# Mutating a minibinder against putative diflavin flavoprotein A 3

The target is putative diflavin flavoprotein A 3 from Posidoniimonas.

Target sequence: MPQREGIDRIMGKLPSGISILTIGTEDKATGMLASWVMQAGFEPPMVSVAIKQGRYVADWITDGQPFNLNLVGQSQGIHLKHFGKGFEPGTPAFEGVDTVTCPRGVPILRKSLGHLQCEPRSHVDSGDHRIFIAEVVRGALSDEELAPMVHIRNSGSHY

Starting binder: MYKKEIKLNDKFSVSLIVRETPSGIVGRFFLVQGKINYMLSPSIKEKKSNEKVFKKVIKEGEKELKKIAKKIIKKLNKGEVNVSKLVKFADK

All structures and binding effects described here are computed, and however plausible, none has been measured.

## The binder's sheet and loops

Round 1 combines P22I, R28H and N37Y, and predicted affinity falls sharply. In the template (the best design so far, here the starting binder), loop residue Pro22 rests against target Lys28 and Trp60. On the binder's strands, Arg28 touches target Asp63, and Asn37 pairs backbone to backbone with target His123. The variant cannot be placed reliably, and no single mutation can be blamed.

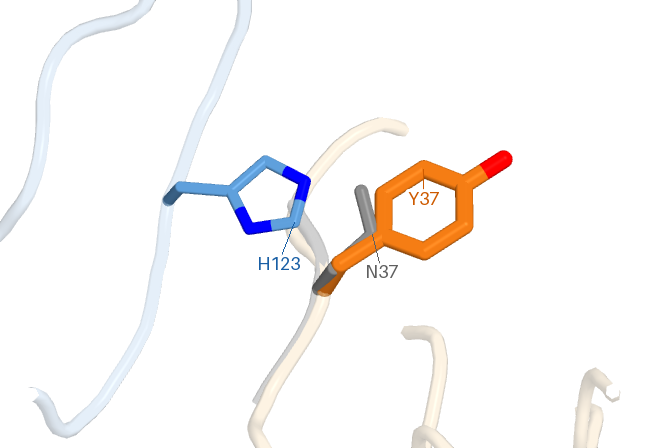
N37Y beside target His123, with the old side chain gray, the new one orange and the target blue. Dashes in these pictures mark polar contacts in a single prediction; the text follows the consensus of the predictions, so the two can differ.

With R19P, P22H and V26M, round 2 is predicted to bind more weakly. The binder's strand residue Arg19 forms salt bridges with Asp59 and Asp63 on a target helix. Proline still touches Asp63 but has no charge to pair with it. His22 trades target Lys28 for Pro89, and Met26 reaches Asp63. Losing the salt bridges is a likely cost, though it is not tested alone.

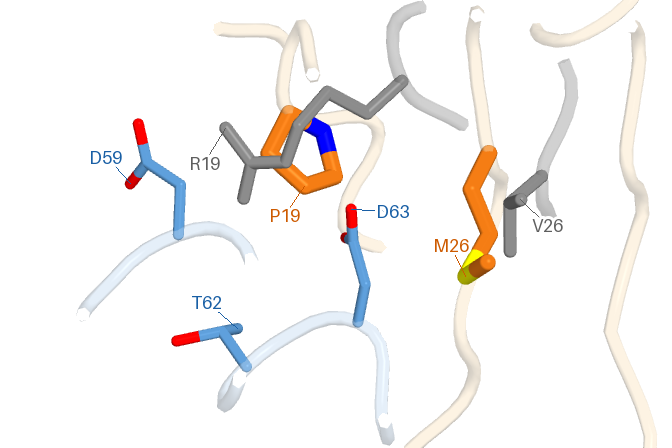
R19P and V26M with target Asp59, Thr62 and Asp63.

Round 3, I44V, leaves predicted affinity about the same. Neither side chain at this strand position keeps contact with the target, so the template stays.

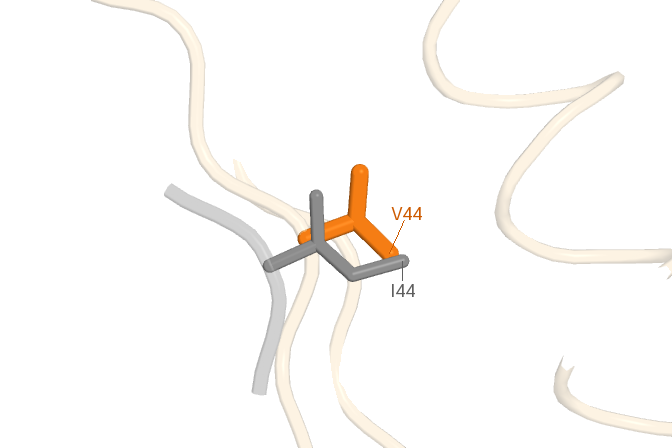
I44V, with no target residue close enough to draw.

V26I, in round 4, also makes little predicted difference. Isoleucine lies against target Asp63, which valine only grazes, but the extra contact brings no evident gain and is not kept.

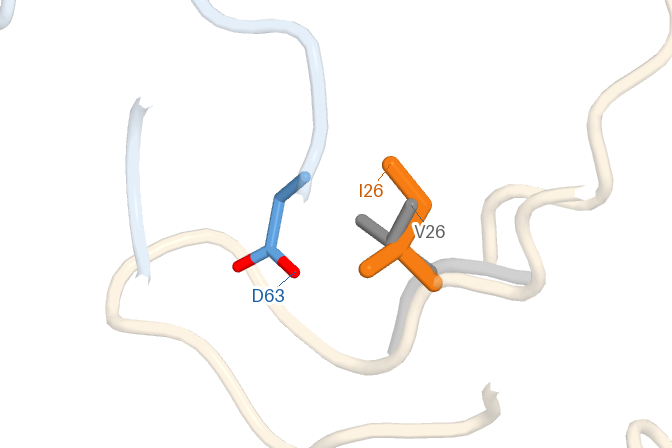
V26I next to target Asp63.

Round 5 brings R19Y, F30Y and N37L, which are predicted to impair binding severely. No dependable pose emerges. Tyrosine cannot reproduce Arg19's salt bridges, and the other two mutations alter strand residues that lie against target His123, so several causes are possible.

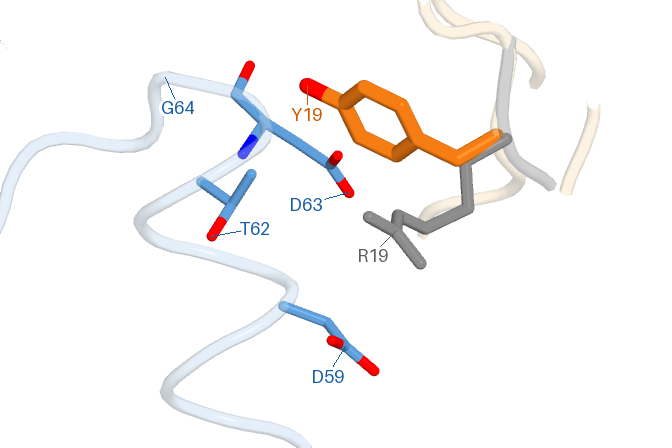
R19Y, laid onto the earlier design's pose, with target Asp59, Thr62, Asp63 and Gly64.

## Along the target's strand

In round 6, K35F, Y38F and M39F together decrease predicted affinity. Phe35, in a loop, stays at the fringe, and Phe38 keeps tyrosine's contact with target Ser122. Met39 sits against target Gly64 and Pro120 and pairs its backbone with Arg121. Phe39 retains all this and also reaches target Thr62, Ser122 and His123, while the binder's Phe30 loses His123. The new ring may crowd its neighbor; touching more residues need not mean fitting better.

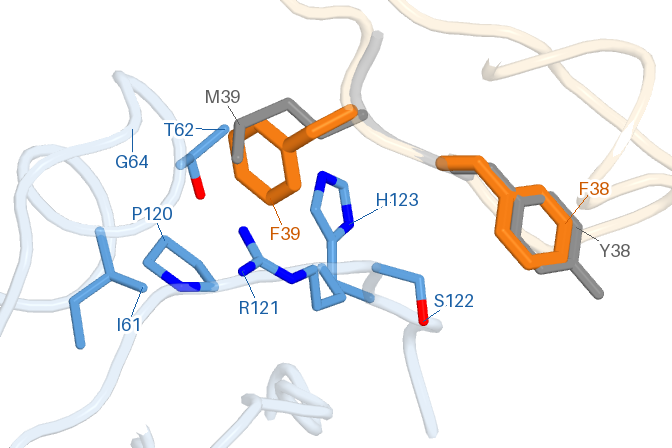
M39F and Y38F with target Thr62, Gly64 and Pro120 to His123.

Round 7, with R28E, F30H and K35S, underperforms badly in silico. The model finds no trustworthy complex. Glu28 would put a negative charge beside target Asp63, a plausible liability that cannot be separated from the other changes.

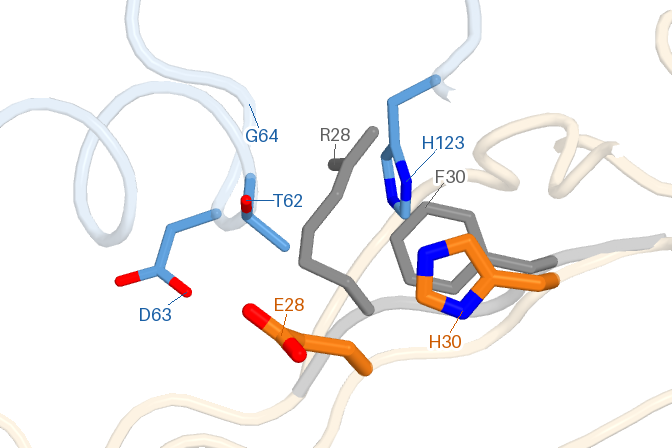
R28E and F30H near target Thr62, Asp63, Gly64 and His123.

## The loop at 22 and the neighboring strands

P22R alone, in round 8, is predicted to weaken binding. Arginine keeps the contacts with target Lys28 and Trp60, reaches Pro89 and adds a hydrogen bond from its backbone to Lys28. These gains do not explain the decline, although a positive charge near that lysine may be unfavorable.

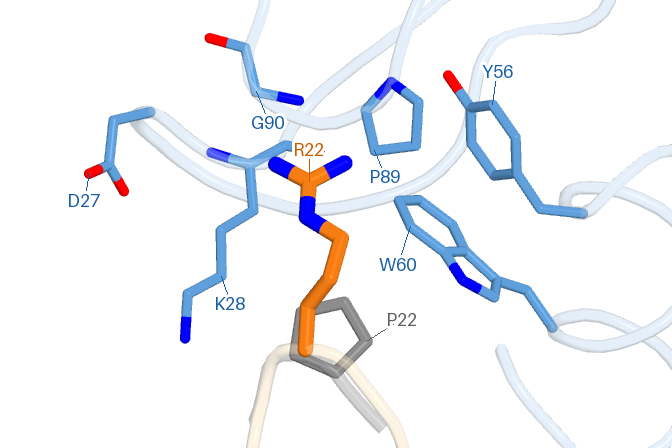
P22R with target Lys28, Trp60, Pro89 and their neighbors.

Predicted affinity barely moves with I36M in round 9. Both hydrophobic side chains on this strand lean on target Val124, and the template is unchanged.

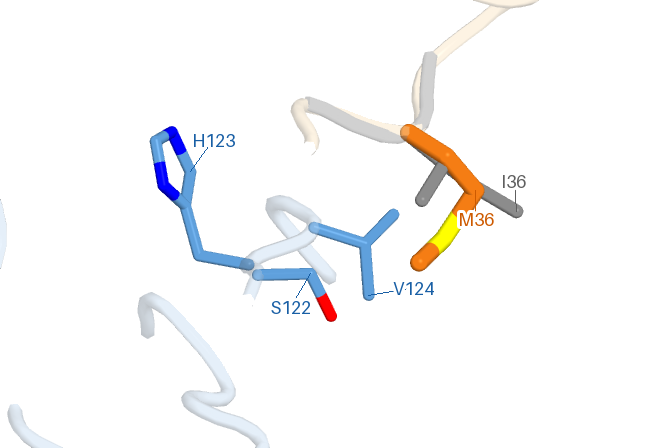
I36M beside target Ser122, His123 and Val124.

Round 10 joins P22S, R28Y and K35G, and the variant is predicted to bind far more weakly. Serine offers little surface to target Trp60, and tyrosine removes the positive charge near Asp63. With no reliable pose, these remain conjectures.

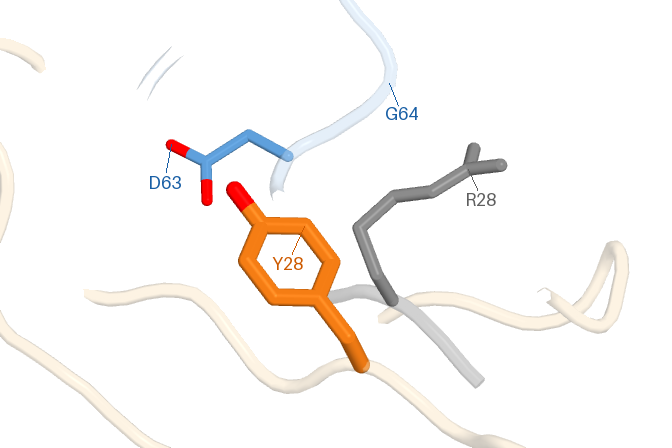
R28Y near target Asp63 and Gly64.

F30R lowers predicted affinity in round 11. Arginine hydrogen-bonds to the backbone of target Thr62 but gives up phenylalanine's contact with His123, and the binder's Arg28 loses Asp63. The new bond apparently does not repay those losses.

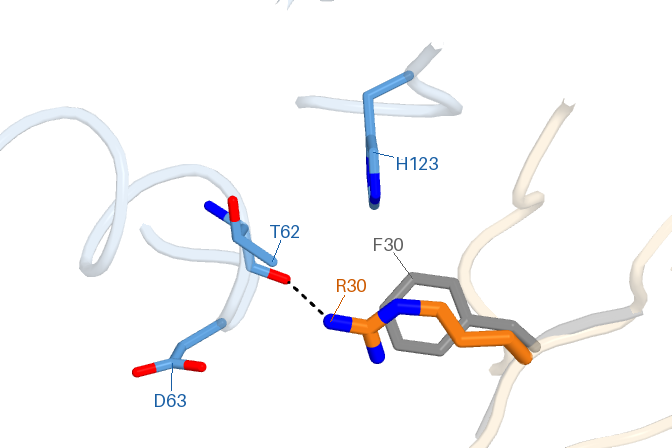
F30R with target Thr62, Asp63 and His123.

In round 12, M39E sends predicted affinity steeply down. No credible pose remains. Methionine lies against target Gly64 and Pro120, which offer no counter-charge, so a carboxylate there probably sheds water without compensation.

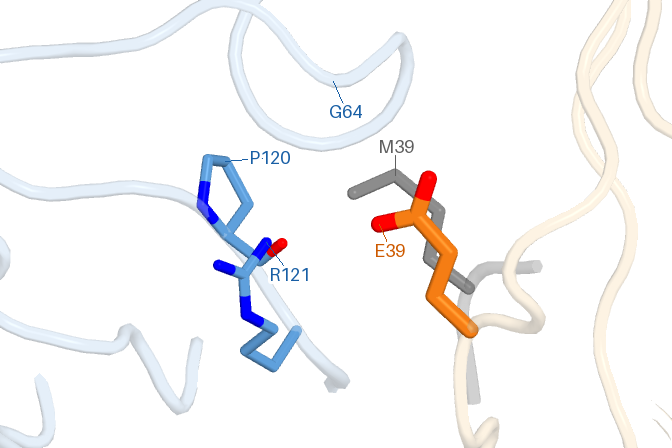
M39E with target Gly64, Pro120 and Arg121.

Round 13 tests R28Y alone, and it is predicted to impair binding greatly. The complex again cannot be modelled with confidence, so this mutation would suffice to explain round 10. Arginine's charge and reach probably suit target Asp63, consistent with the poor results of variants carrying histidine or glutamate here.

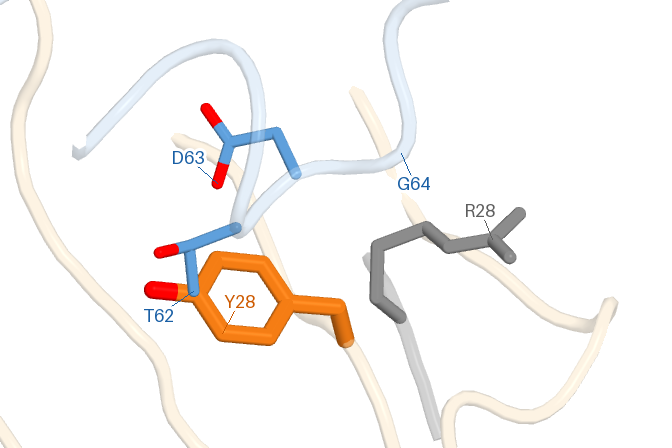
R28Y beside target Thr62, Asp63 and Gly64.

For R19Y, V26I and I36L in round 14, predicted affinity decreases sharply. There is no dependable pose to inspect. V26I alone is neutral and position 36 tolerates methionine, so suspicion falls on the loss of Arg19's salt bridges.

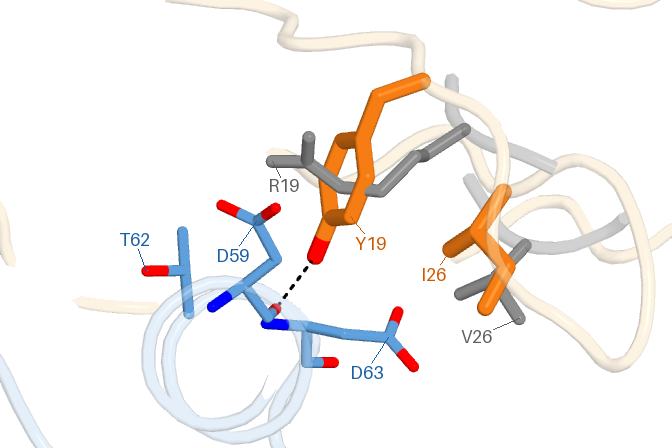
R19Y and V26I with target Asp59, Thr62 and Asp63.

## Around target Pro120 and Trp60

Round 15, M39L, is predicted to bind more tightly and becomes the template. Leucine keeps the backbone pairing with target Arg121, though its contacts with Gly64 and Pro120 are no longer steady. Elsewhere, the binder's Val26 settles against target Asp63 and Ile36 leaves Val124. The contacts do not clearly explain the gain. Given the results with phenylalanine and glutamate, a compact, nonpolar side chain may simply fit best.

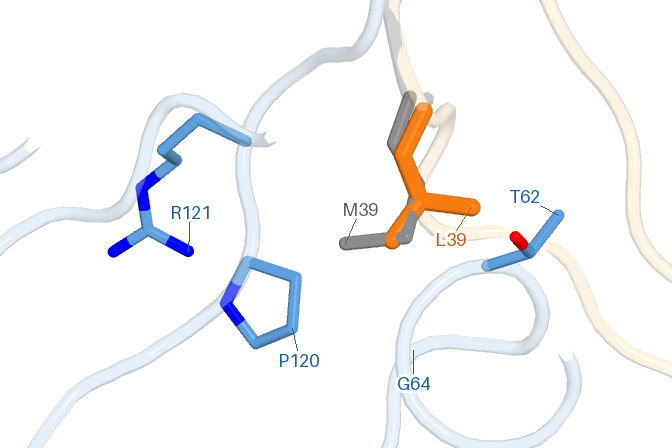
M39L with target Thr62, Gly64, Pro120 and Arg121.

With T21G, P22M and S43A in round 16, predicted affinity rises greatly, and all three join the template. Met22 keeps proline's contacts with target Lys28 and Trp60 and extends to Gly24 and Gln65. Gly21, on the adjoining strand, only brushes the target, and loop residue Ala43 makes no lasting contact. The binder's Arg19 now lies near target Arg130, a like charge that is evidently tolerated. A flexible, uncharged methionine filling this site is an attractive explanation, but glycine may also help by freeing the backbone, and neither is tested alone.

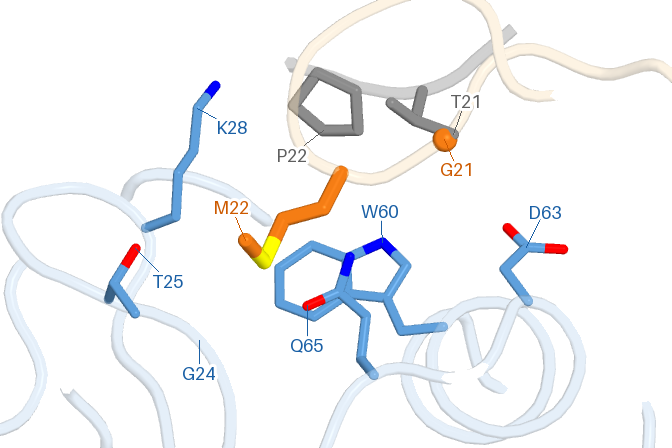
P22M and T21G, with the old binder laid onto the new pose, among target Gly24, Thr25, Lys28, Trp60, Asp63 and Gln65.

Round 17 makes K35I, I36L and Y38E, and it underperforms the new template by a wide margin in silico. Ile35 and Leu36 both reach target Val124, but Glu38 only skims Arg121 and Ser122, whereas tyrosine lies against Ser122. Losing the ring may outweigh the added hydrophobic contact.

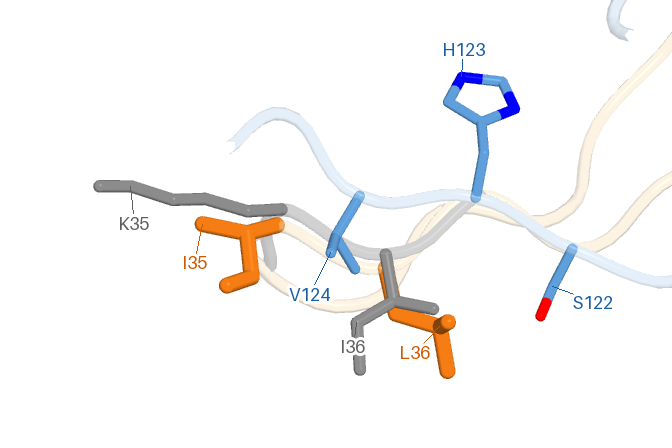
K35I and I36L with target Ser122, His123 and Val124.

R19Q, M22E and Y38S, in round 18, are predicted to bind much more weakly. Gln19 replaces the salt bridges with hydrogen bonds to target Asp63 and the backbone of Asp59. Glu22 stays against target Gly24, Lys28 and Trp60 and forms hydrogen bonds with Thr25 and Gln65. Ser38, like glutamate before it, hardly reaches target Ser122. The new hydrogen bonds seem a poor exchange for charge pairing and nonpolar surface, though the three effects cannot be separated.

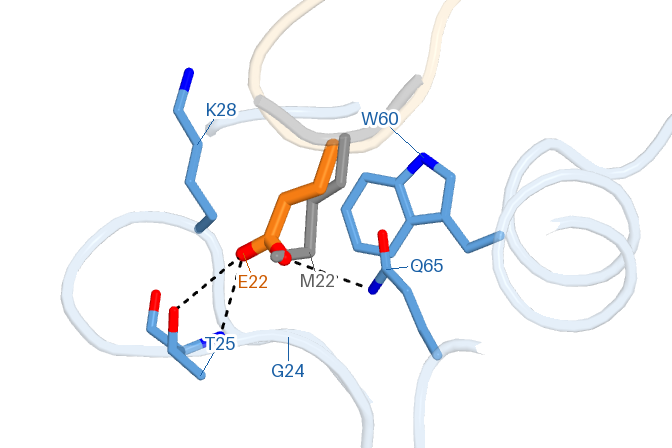
M22E with target Gly24, Thr25, Lys28, Trp60 and Gln65.

## What the target wants

The best design is the round 16 template, carrying T21G, P22M, M39L and S43A. Its interface is modelled with confidence, and it is predicted to bind far more tightly than the starting binder.

Final binder: MYKKEIKLNDKFSVSLIVREGMSGIVGRFFLVQGKINYLLSPAIKEKKSNEKVFKKVIKEGEKELKKIAKKIIKKLNKGEVNVSKLVKFADK

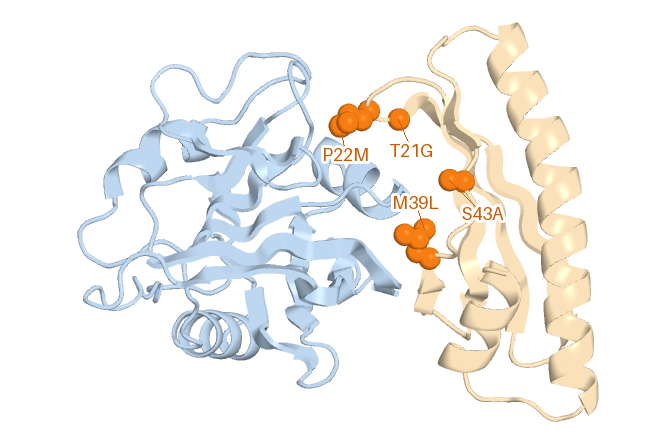
The final complex, with the target pale blue, the binder pale orange and the side chains that differ from the start as orange spheres.

The predictions favor arginines at binder positions 19 and 28, facing the target's acidic helix. Arg19 forms salt bridges with Asp59 and Asp63, while Arg28 lies against Asp63 and hydrogen-bonds to its backbone. Every variant replacing either fares worse, though only Arg28 is replaced alone.

Along the target's strand, they favor backbone pairing from binder Asn37 to His123 and from Leu39 to Arg121. Leucine, which touches target Pro120 in the final model, is the best side chain tried at 39. Aromatic rings appear to suit positions 30 and 38, with Phe30 against target Thr62 and His123, and Tyr38 against Ser122. Beside target Trp60, the favored loop has methionine at 22, preceded by glycine. Positions 26, 36 and 44 tolerate conservative swaps without predicted gain.

The predictions argue against charged side chains at binder positions 22, 30 and 39 and, less firmly, against a bulky ring at 39 or a small or acidic residue at 38. On this target, extra contacts and hydrogen bonds alone are a poor guide to predicted affinity.